User: The target is UbiE, a ubiquinone/menaquinone biosynthesis C-methylase from Clostridium, possibly just one domain. The binder is a 93-residue minibinder.

Target: MLMNDYNSTKVFWNNVFQKITTSKYENADLGQEDLNEASKWLSNGTDSLIDYGCGSGALLFDCALKGTKHHIGIDISTEAIILAKKRAKLFERGNFEFIEGSFECLNQIEENTMDGAILSNIIDNMIPQDSELVLRNIHRIVHPGGKILFKVNPVLTEEQIKKFNIKDLGNDSLLETTGLYLWNLETEKWCSILEQYFEIYFKKDIYYKQHEQYNRLFLLINK

Starting binder: DAVEERFEIFDSLGLDDKVEYLMDFLKNGDEDELKELLAEVFKENKDLFEEIENEAAQDLADNNSVISRKKYQKLIDILEEVAEEEEEEEEDD

Computed backbone of the complex, before any changes:
């Protein structure tokens, strides 16, 4: 069962999100300058957005402040979705639909109905088969020429995998002791996968000071 | 006395700098001394204690890499442990 595969993921993120207070998204600051610029790029010429793995909705609210109108957010975390809905009630721009669910929710969305999409730190945190299904569904759902903001965590080295007692499941799929999944691919492999569905408009390693590490940002155009 | 000196320095920091200070302390310092500092924060300013929990959780939600999860989850666990211990002491009052 797909829910059994992600039960630990749901528990982990519920614990995190339940500690976040309900507050209005006011600052228009995602906490990283390159990500703020990426959000600006995504929002330009984009009316509707879908965010798979939306958390509490920060990227969708940021895009709404920059002009996007219609927003769908999907997340497996009950607590994230509760927080996102509370934030949306306090928000004065745009319309939001937040759905507690897994990637199977994407099957219910008609092809060619969204102008753009967000896949931020989610695709490398899934079983590879499921990641491929999400990419295929986003390609189907978003209009040709639509913009996609894609971000993944840095690749783990063999030394880090050993240090953290991370289990190797094969096919670059890893399982952390917490029960969280990682699809641990080098950047060129991500490029190869993404280019099946998208044109890579821009890519950059972006630095997060608080975390002392880079994330890998891809700005994509749907084919 | 050492706790009071650390608390005065810590209290003077902005919220973002407070979390960075705690993360540095977790990396380079004594965990028991960190718990003493956080117990003092809880006793002196419970609203600030809760703001620190919120900020740490938000930082983790914003960047979920393996390394970030290890660091931030450890801080969050320590905050919970301190809060539980201090709440028990209040009930014994």
């Amino acid at each position: 069962m797909l829910m059994n595969d992600y039960n630990s993921t749901k528990v982990f993120w519920n614990n995190v999100f339940q500690k976040i207070t309900t507050s209005k998204y006011e600052n228009a600051d995602l906490g990283q300058e390159d990500l703020n610029e990426a959000s600006k790029w995504l929002s330009n010429g984009t009316d509707s957005l879908i965010d798979y793995g939306c958390g509490s909705g920060a990227l969708l609210f940021d895009c709404a402040l920059k002009g996007t109108k219609h927003h769908i957010g999907i997340d497996i975390s009950t607590e994230a979705i509760i927080l996102a809905k509370k934030r949306a009630k306090l928000f004065e721009r745009g319309n939001f639909e937040f759905i507690e669910g897994s990637f199977e929710c994407l099957n219910q969305i008609e092809e060619n109905t969204m102008d753009g999409a967000i896949l931020s730190n989610i695709i490398d945190n899934m079983i590879p088969q499921d990641s491929e299904l999400v990419l295929r569904n986003i390609h189907r759902i978003v209009h040709p020429g639509g913009k996609i903001l894609f971000k993944v965590n840095p690749v783990l080295t063999e030394e880090q995998i050993k240090k953290f007692n991370i289990k190797d499941l094969g096919n670059d799929s890893l399982l952390e002791t917490t029960g969280l999944y990682l699809w641990n691919l080098e950047t060129e492999k991500w490029c190869s996968i993404l280019e099946q569905y998208f044109e890579i408009y821009f890519k950059k390693d972006i630095y997060y000071k608080q975390h002392e590490q880079y994330n890998r940002l891809f700005l994509l155009i749907n084919k | 006395d050492a706790v009071e000196e650390r608390f005065e320095i810590f209290d003077s920091l902005g919220l973002d700098d407070k979390v960075e200070y705690l993360m540095d302390f977790l990396k380079n310092g004594d965990e028991d001394e960190l718990k003493e500092l956080l117990a003092e924060v809880f006793k002196e300013n419970k609203d600030l204690f809760e703001e620190i929990e919120n900020e740490a959780a938000q930082d983790l939600a914003d960047n979920n890499s393996v390394i970030s999860r290890k660091k931030y989850q450890k801080l969050i666990d320590i905050l919970e442990e301190v809060a539980e211990e201090e709440e028990e002491e209040e009930e014994d009052d």

Where do they meet?

Reply: Mainly the binder's fourth and fifth helices and their connecting loop meet the target's helix around F12 and K19, and strands and loops bearing E176, Y208 and H211. All structures and binding changes here come from computational prediction, not laboratory measurement.

User: What does R69W/E80K do? Binder R69 touches target F12 and L180 and forms a salt bridge with E176; binder E80 pairs with target K19.

Reply: Predicted binding is much weaker. W69 touches target F12 and T178, but both salt bridges vanish and K80 puts positive charge beside K19. Repulsion may contribute, though neither substitution is isolated.

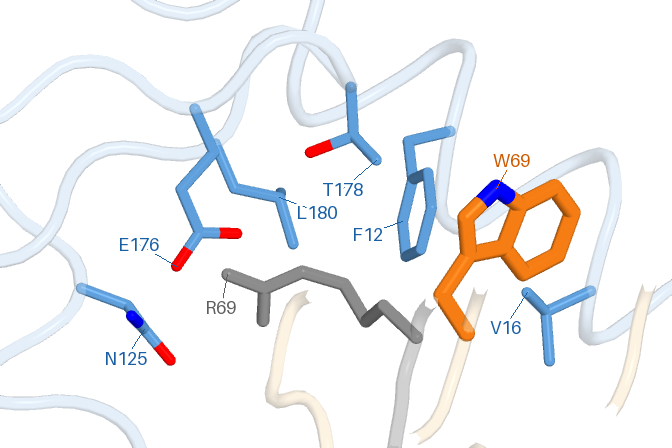
R69W near target F12, E176 and T178, with the old side chain gray, the new orange and target residues blue. In every panel, a dashed line is a polar contact in that particular model; the discussion ignores those that don't recur across predictions.

User: And R69N alone, at that same arginine?

Reply: Predicted affinity holds steady. N69 keeps only target F12, suggesting that the E176 bridge is dispensable.

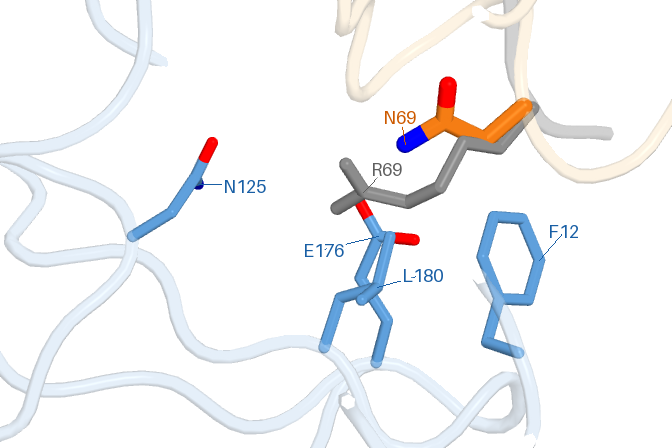
R69N near target F12 and E176.

User: S68P? Binder S68 hydrogen-bonds to target H211 and Q213.

Reply: The prediction is essentially unchanged. Proline loses those bonds but rests against both residues, which may compensate.

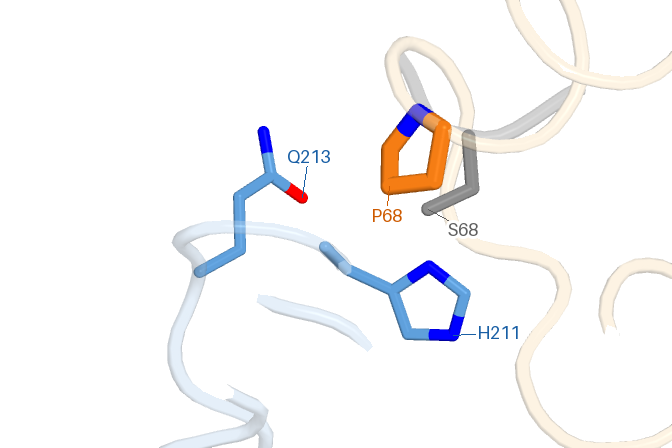
S68P beside target H211 and Q213.

User: What about E80D, shortening the acid paired with target K19?

Reply: It comes out level in the prediction. Aspartate keeps the salt bridge, so either length seems to serve.

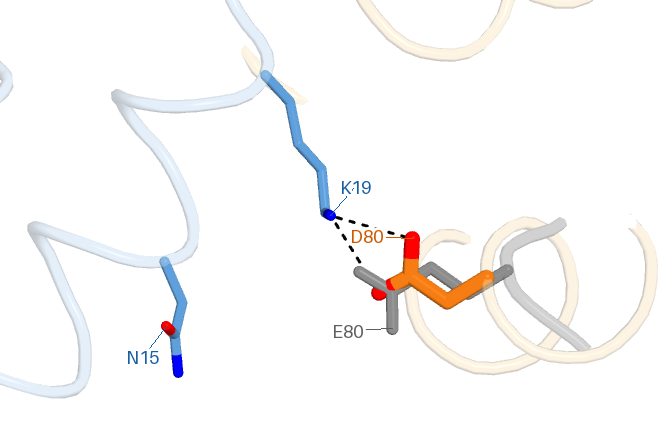
E80D near target N15 and K19.

User: R69Q replaces the arginine touching target F12, E176 and L180. What happens?

Reply: Predicted binding stays about the same. Q69 touches F12 and hydrogen-bonds to target E176 and T178, so a neutral polar residue apparently suffices.

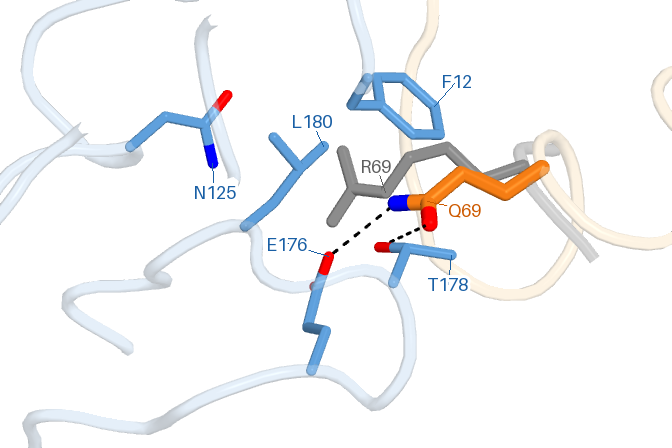
R69Q among target F12, E176 and T178.

User: A57M? Binder A57 lies against target K19 and I20.

Reply: It performs comparably in silico. Methionine also reaches target V16, without evident benefit. The starting binder remains the working design.

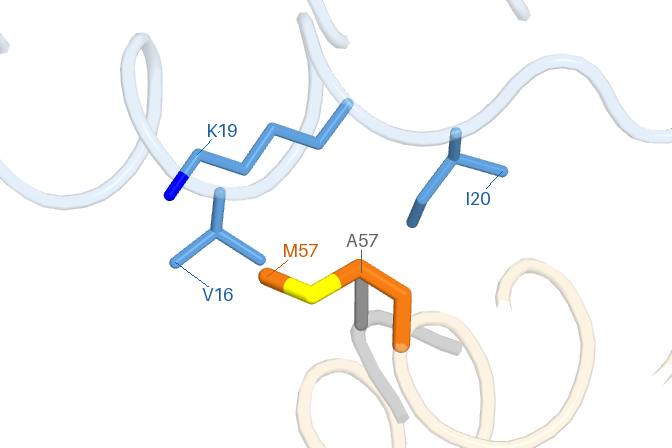
A57M near target V16, K19 and I20.

User: How does N63I fare? Binder N63 sits against target Y208 and H211.

Reply: It is predicted to boost binding, and this candidate becomes the working design. Isoleucine keeps both neighbors, and a nonpolar side chain probably suits their rings better. Elsewhere, binder E53 gains a salt bridge with target K19.

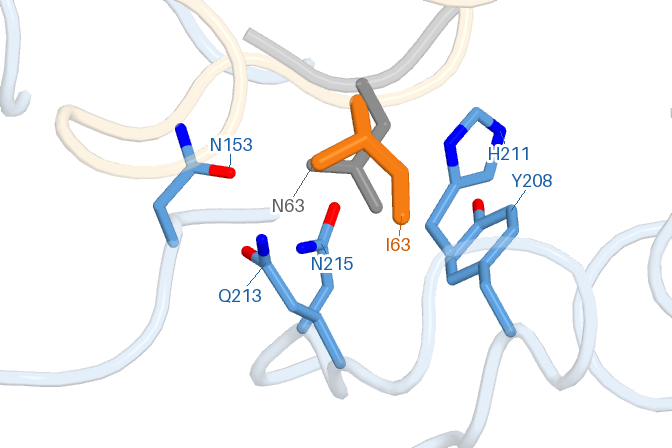
N63I beside target Y208 and H211.

User: D24Q? Binder D24 has no lasting contact with the target.

Reply: Predicted affinity falls. Q24 makes no lasting contact either, but binder E53 loses its bridge to target K19, and binder N54 a hydrogen bond to target T21. Any effect seems indirect.

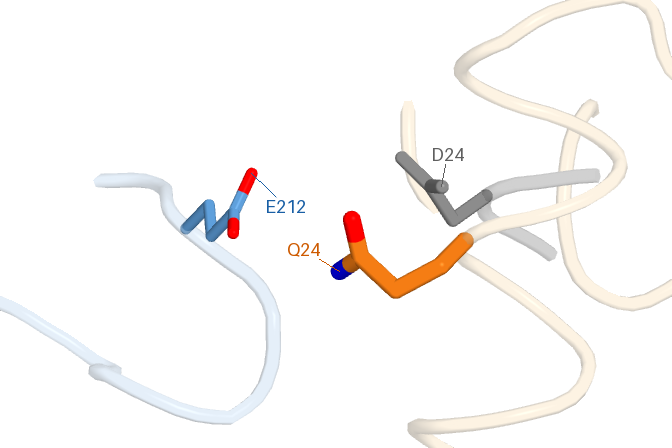
D24Q with target E212.

User: And D24Q/E53Q, changing that aspartate and the glutamate paired with target K19?

Reply: This candidate falls far behind the working design in the prediction. Neither glutamine engages the target consistently. Removing the charge facing K19 plausibly adds to the cost of D24Q.

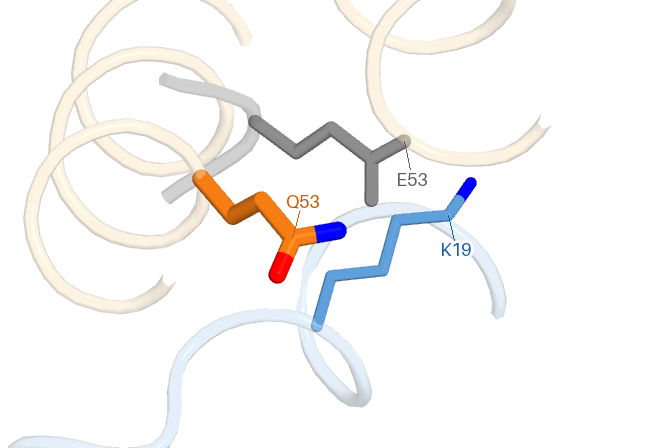
E53Q near target K19.

User: V66A? Binder V66 nestles among target L156, F164, I166 and E176.

Reply: Predicted binding hardly moves. Alanine keeps only E176, so valine's hydrophobic contacts seem to matter less than their appearance suggests.

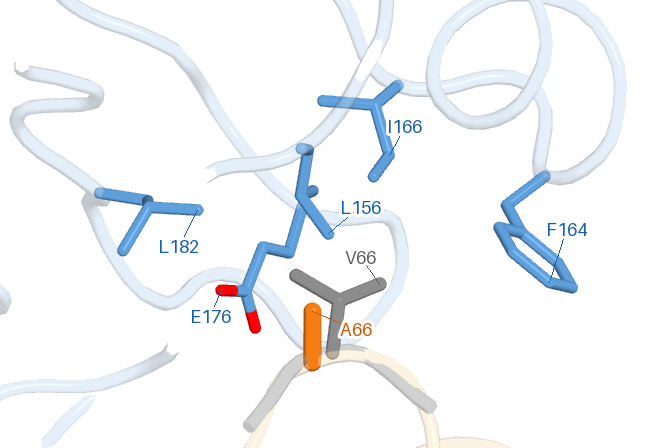
V66A near target L156, F164, I166 and E176.

User: What of L60I/I63M? Binder L60 touches target F12, W13 and V16, while binder I63 touches target Y208 and H211.

Reply: The pair ties in silico, so neither is kept. Both retain those neighbors, and M63 adds contact with target Q213 and backbone hydrogen bonds to N121 and N153. Preserving nonpolar character may be enough.

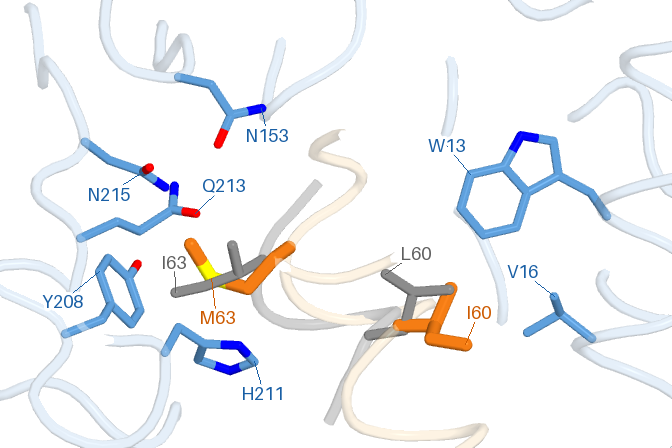
L60I/I63M near target W13, V16, Y208 and H211.

User: S65Q/R69L? Binder S65 hydrogen-bonds to target N153 through its backbone, and to Q213; binder R69 contacts target F12, E176 and L180.

Reply: Predicted affinity falls sharply, and the binder cannot be placed reliably. Glutamine might crowd the loop, or leucine might suit E176 poorly, but neither explanation can be singled out.

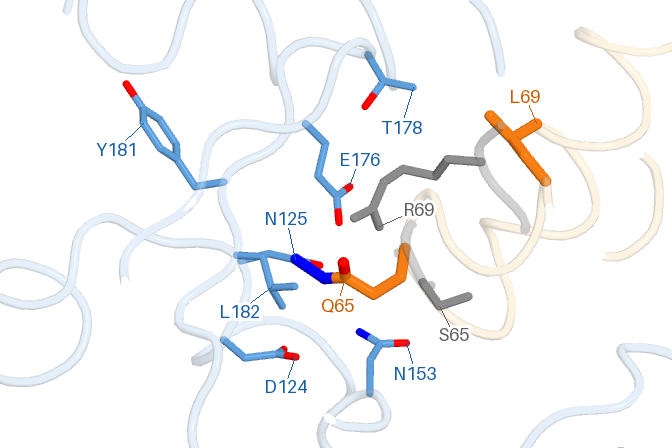
S65Q/R69L near target N153, E176 and T178.

User: What about E53Q alone, at the salt bridge to target K19?

Reply: It is predicted to diminish binding greatly. Q53 only grazes K19. Since glutamine is close to glutamate in size, the missing negative charge is the likely cause.

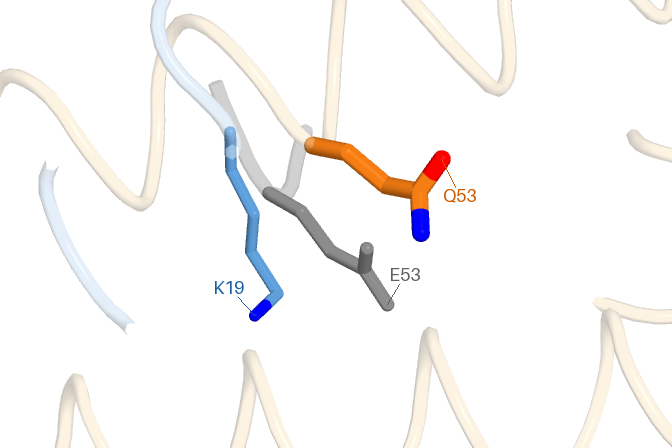
E53Q beside target K19.

User: D62S/E80R? Binder D62 brushes target K151 and Y208, and binder E80 pairs with target K19.

Reply: The candidate underperforms heavily in silico. S62 just skims target H211, and R80 target N15. The lost K19 bridge is a plausible cause, echoing the candidate with E80K, but D62S could contribute.

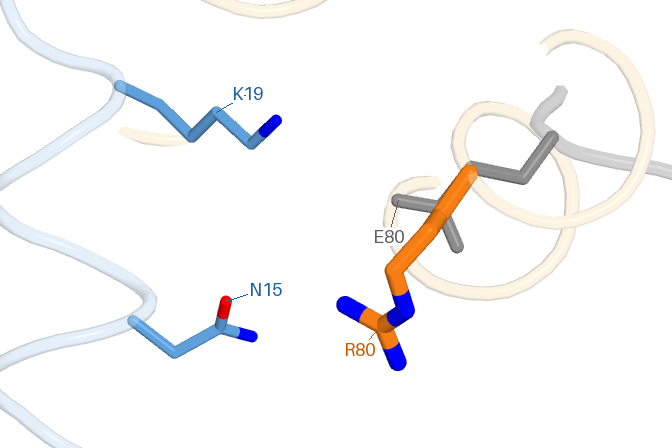
E80R near target N15 and K19.

User: E53S/D62A? These binder acids respectively pair with target K19 and brush K151 and Y208.

Reply: Predicted binding is far weaker. S53 has no persistent partner, and A62 scarcely reaches K151. This fits a need for charge at binder position 53, although D62A's share is unknown.

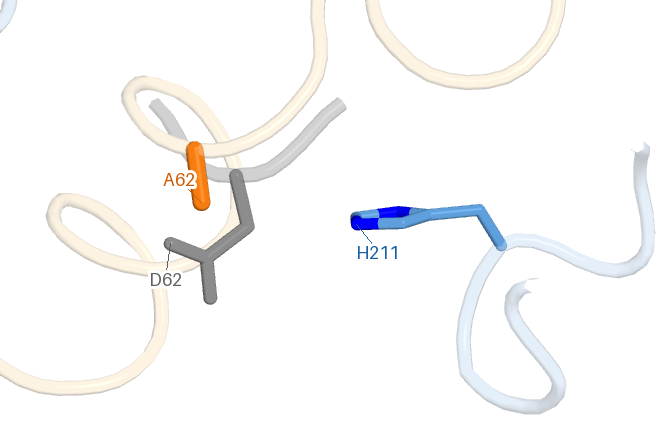
D62A with target H211.

User: I63Y/N64L? Binder I63 meets target Y208 and H211; binder N64 touches target W13 and N121 and hydrogen-bonds to N125 and, through its backbone, N153.

Reply: It comes out far behind in the prediction, with no dependable binding arrangement. Tyrosine may be too bulky, or leucine may leave polar neighbors unsatisfied; both ideas are tentative.

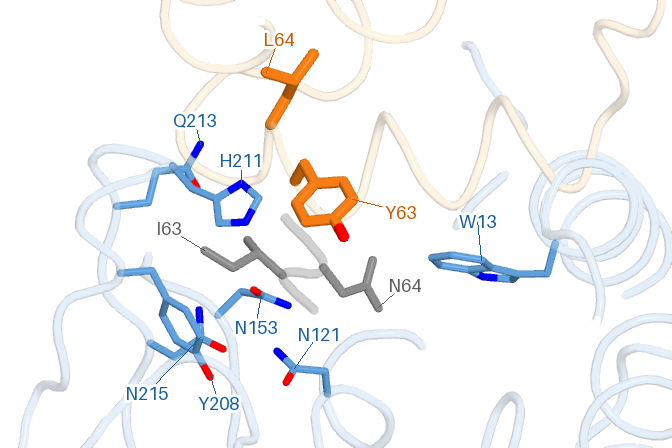
I63Y/N64L laid onto the working design's pose, near target W13, N121, Y208 and H211.

User: N54S? Binder N54 hydrogen-bonds to target T21, including its backbone.

Reply: Predicted affinity rises, and N54S joins N63I in the working design. Serine keeps those bonds, fits against T21 and adds a bond to the target's K19 backbone. Its shorter side chain probably fits this edge more closely.

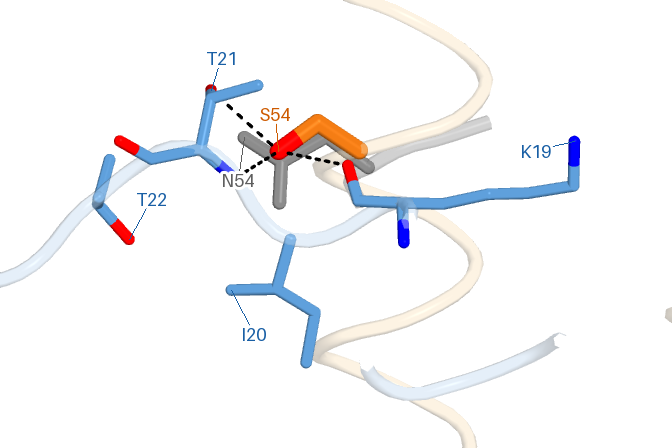
N54S beside target K19, I20 and T21.

User: E20D/Q73V? Binder E20 has no regular target partner, and binder Q73 lightly touches target F12.

Reply: The pair outperforms the working design in silico, and both substitutions are kept. D20 rests against and hydrogen-bonds to target Q210, while V73 only brushes target F12 and T178. The new bond may help, but neither substitution is tested alone.

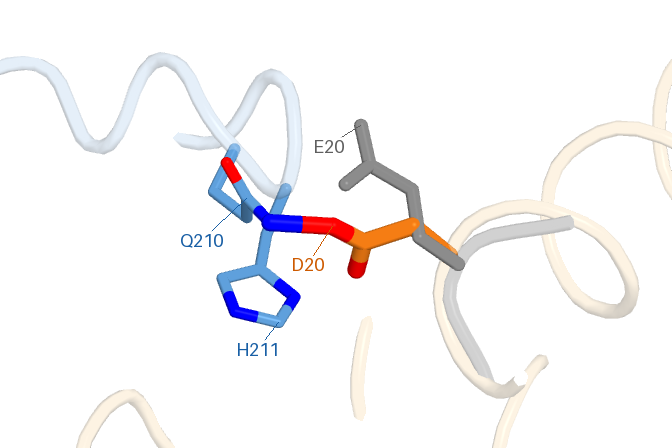
E20D near target Q210 and H211.

User: Which design is best overall?

Reply: The one carrying E20D/N54S/N63I/Q73V. Its predicted binding is much stronger than the starting binder's, and its interface is modelled with confidence.

Final binder: DAVEERFEIFDSLGLDDKVDYLMDFLKNGDEDELKELLAEVFKENKDLFEEIESEAAQDLADINSVISRKKYVKLIDILEEVAEEEEEEEEDD

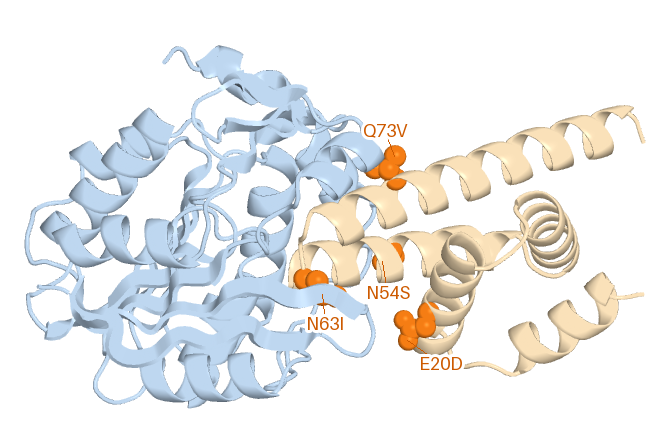
The final complex, with the target pale blue, the binder pale orange and side chains differing from the start as orange spheres.

User: So what does this target want from a binder?

Reply: The predictions favor acids facing target K19: glutamate at binder position 53, and probably either acid at 80. They favor a moderately sized nonpolar residue at binder 63 against target Y208 and H211, and a small hydrogen-bonding serine at binder 54 by target T21. Binder D20, reaching target Q210, and V73 are supported as a pair.

The modelled interface also uses an aliphatic side chain at binder 60 against target F12, W13 and V16, and the binder's polar N64 and S65 by target N121 and Q213. Binder positions 57, 66, 68 and 69 tolerate some variation without predicted gain.

The predictions argue against neutralizing binder E53 or introducing D24Q. Positive charge at binder 80, loss of binder D62, and larger or more hydrophobic residues in the binder's 64–65 loop also warrant caution, though that evidence comes only from combined substitutions.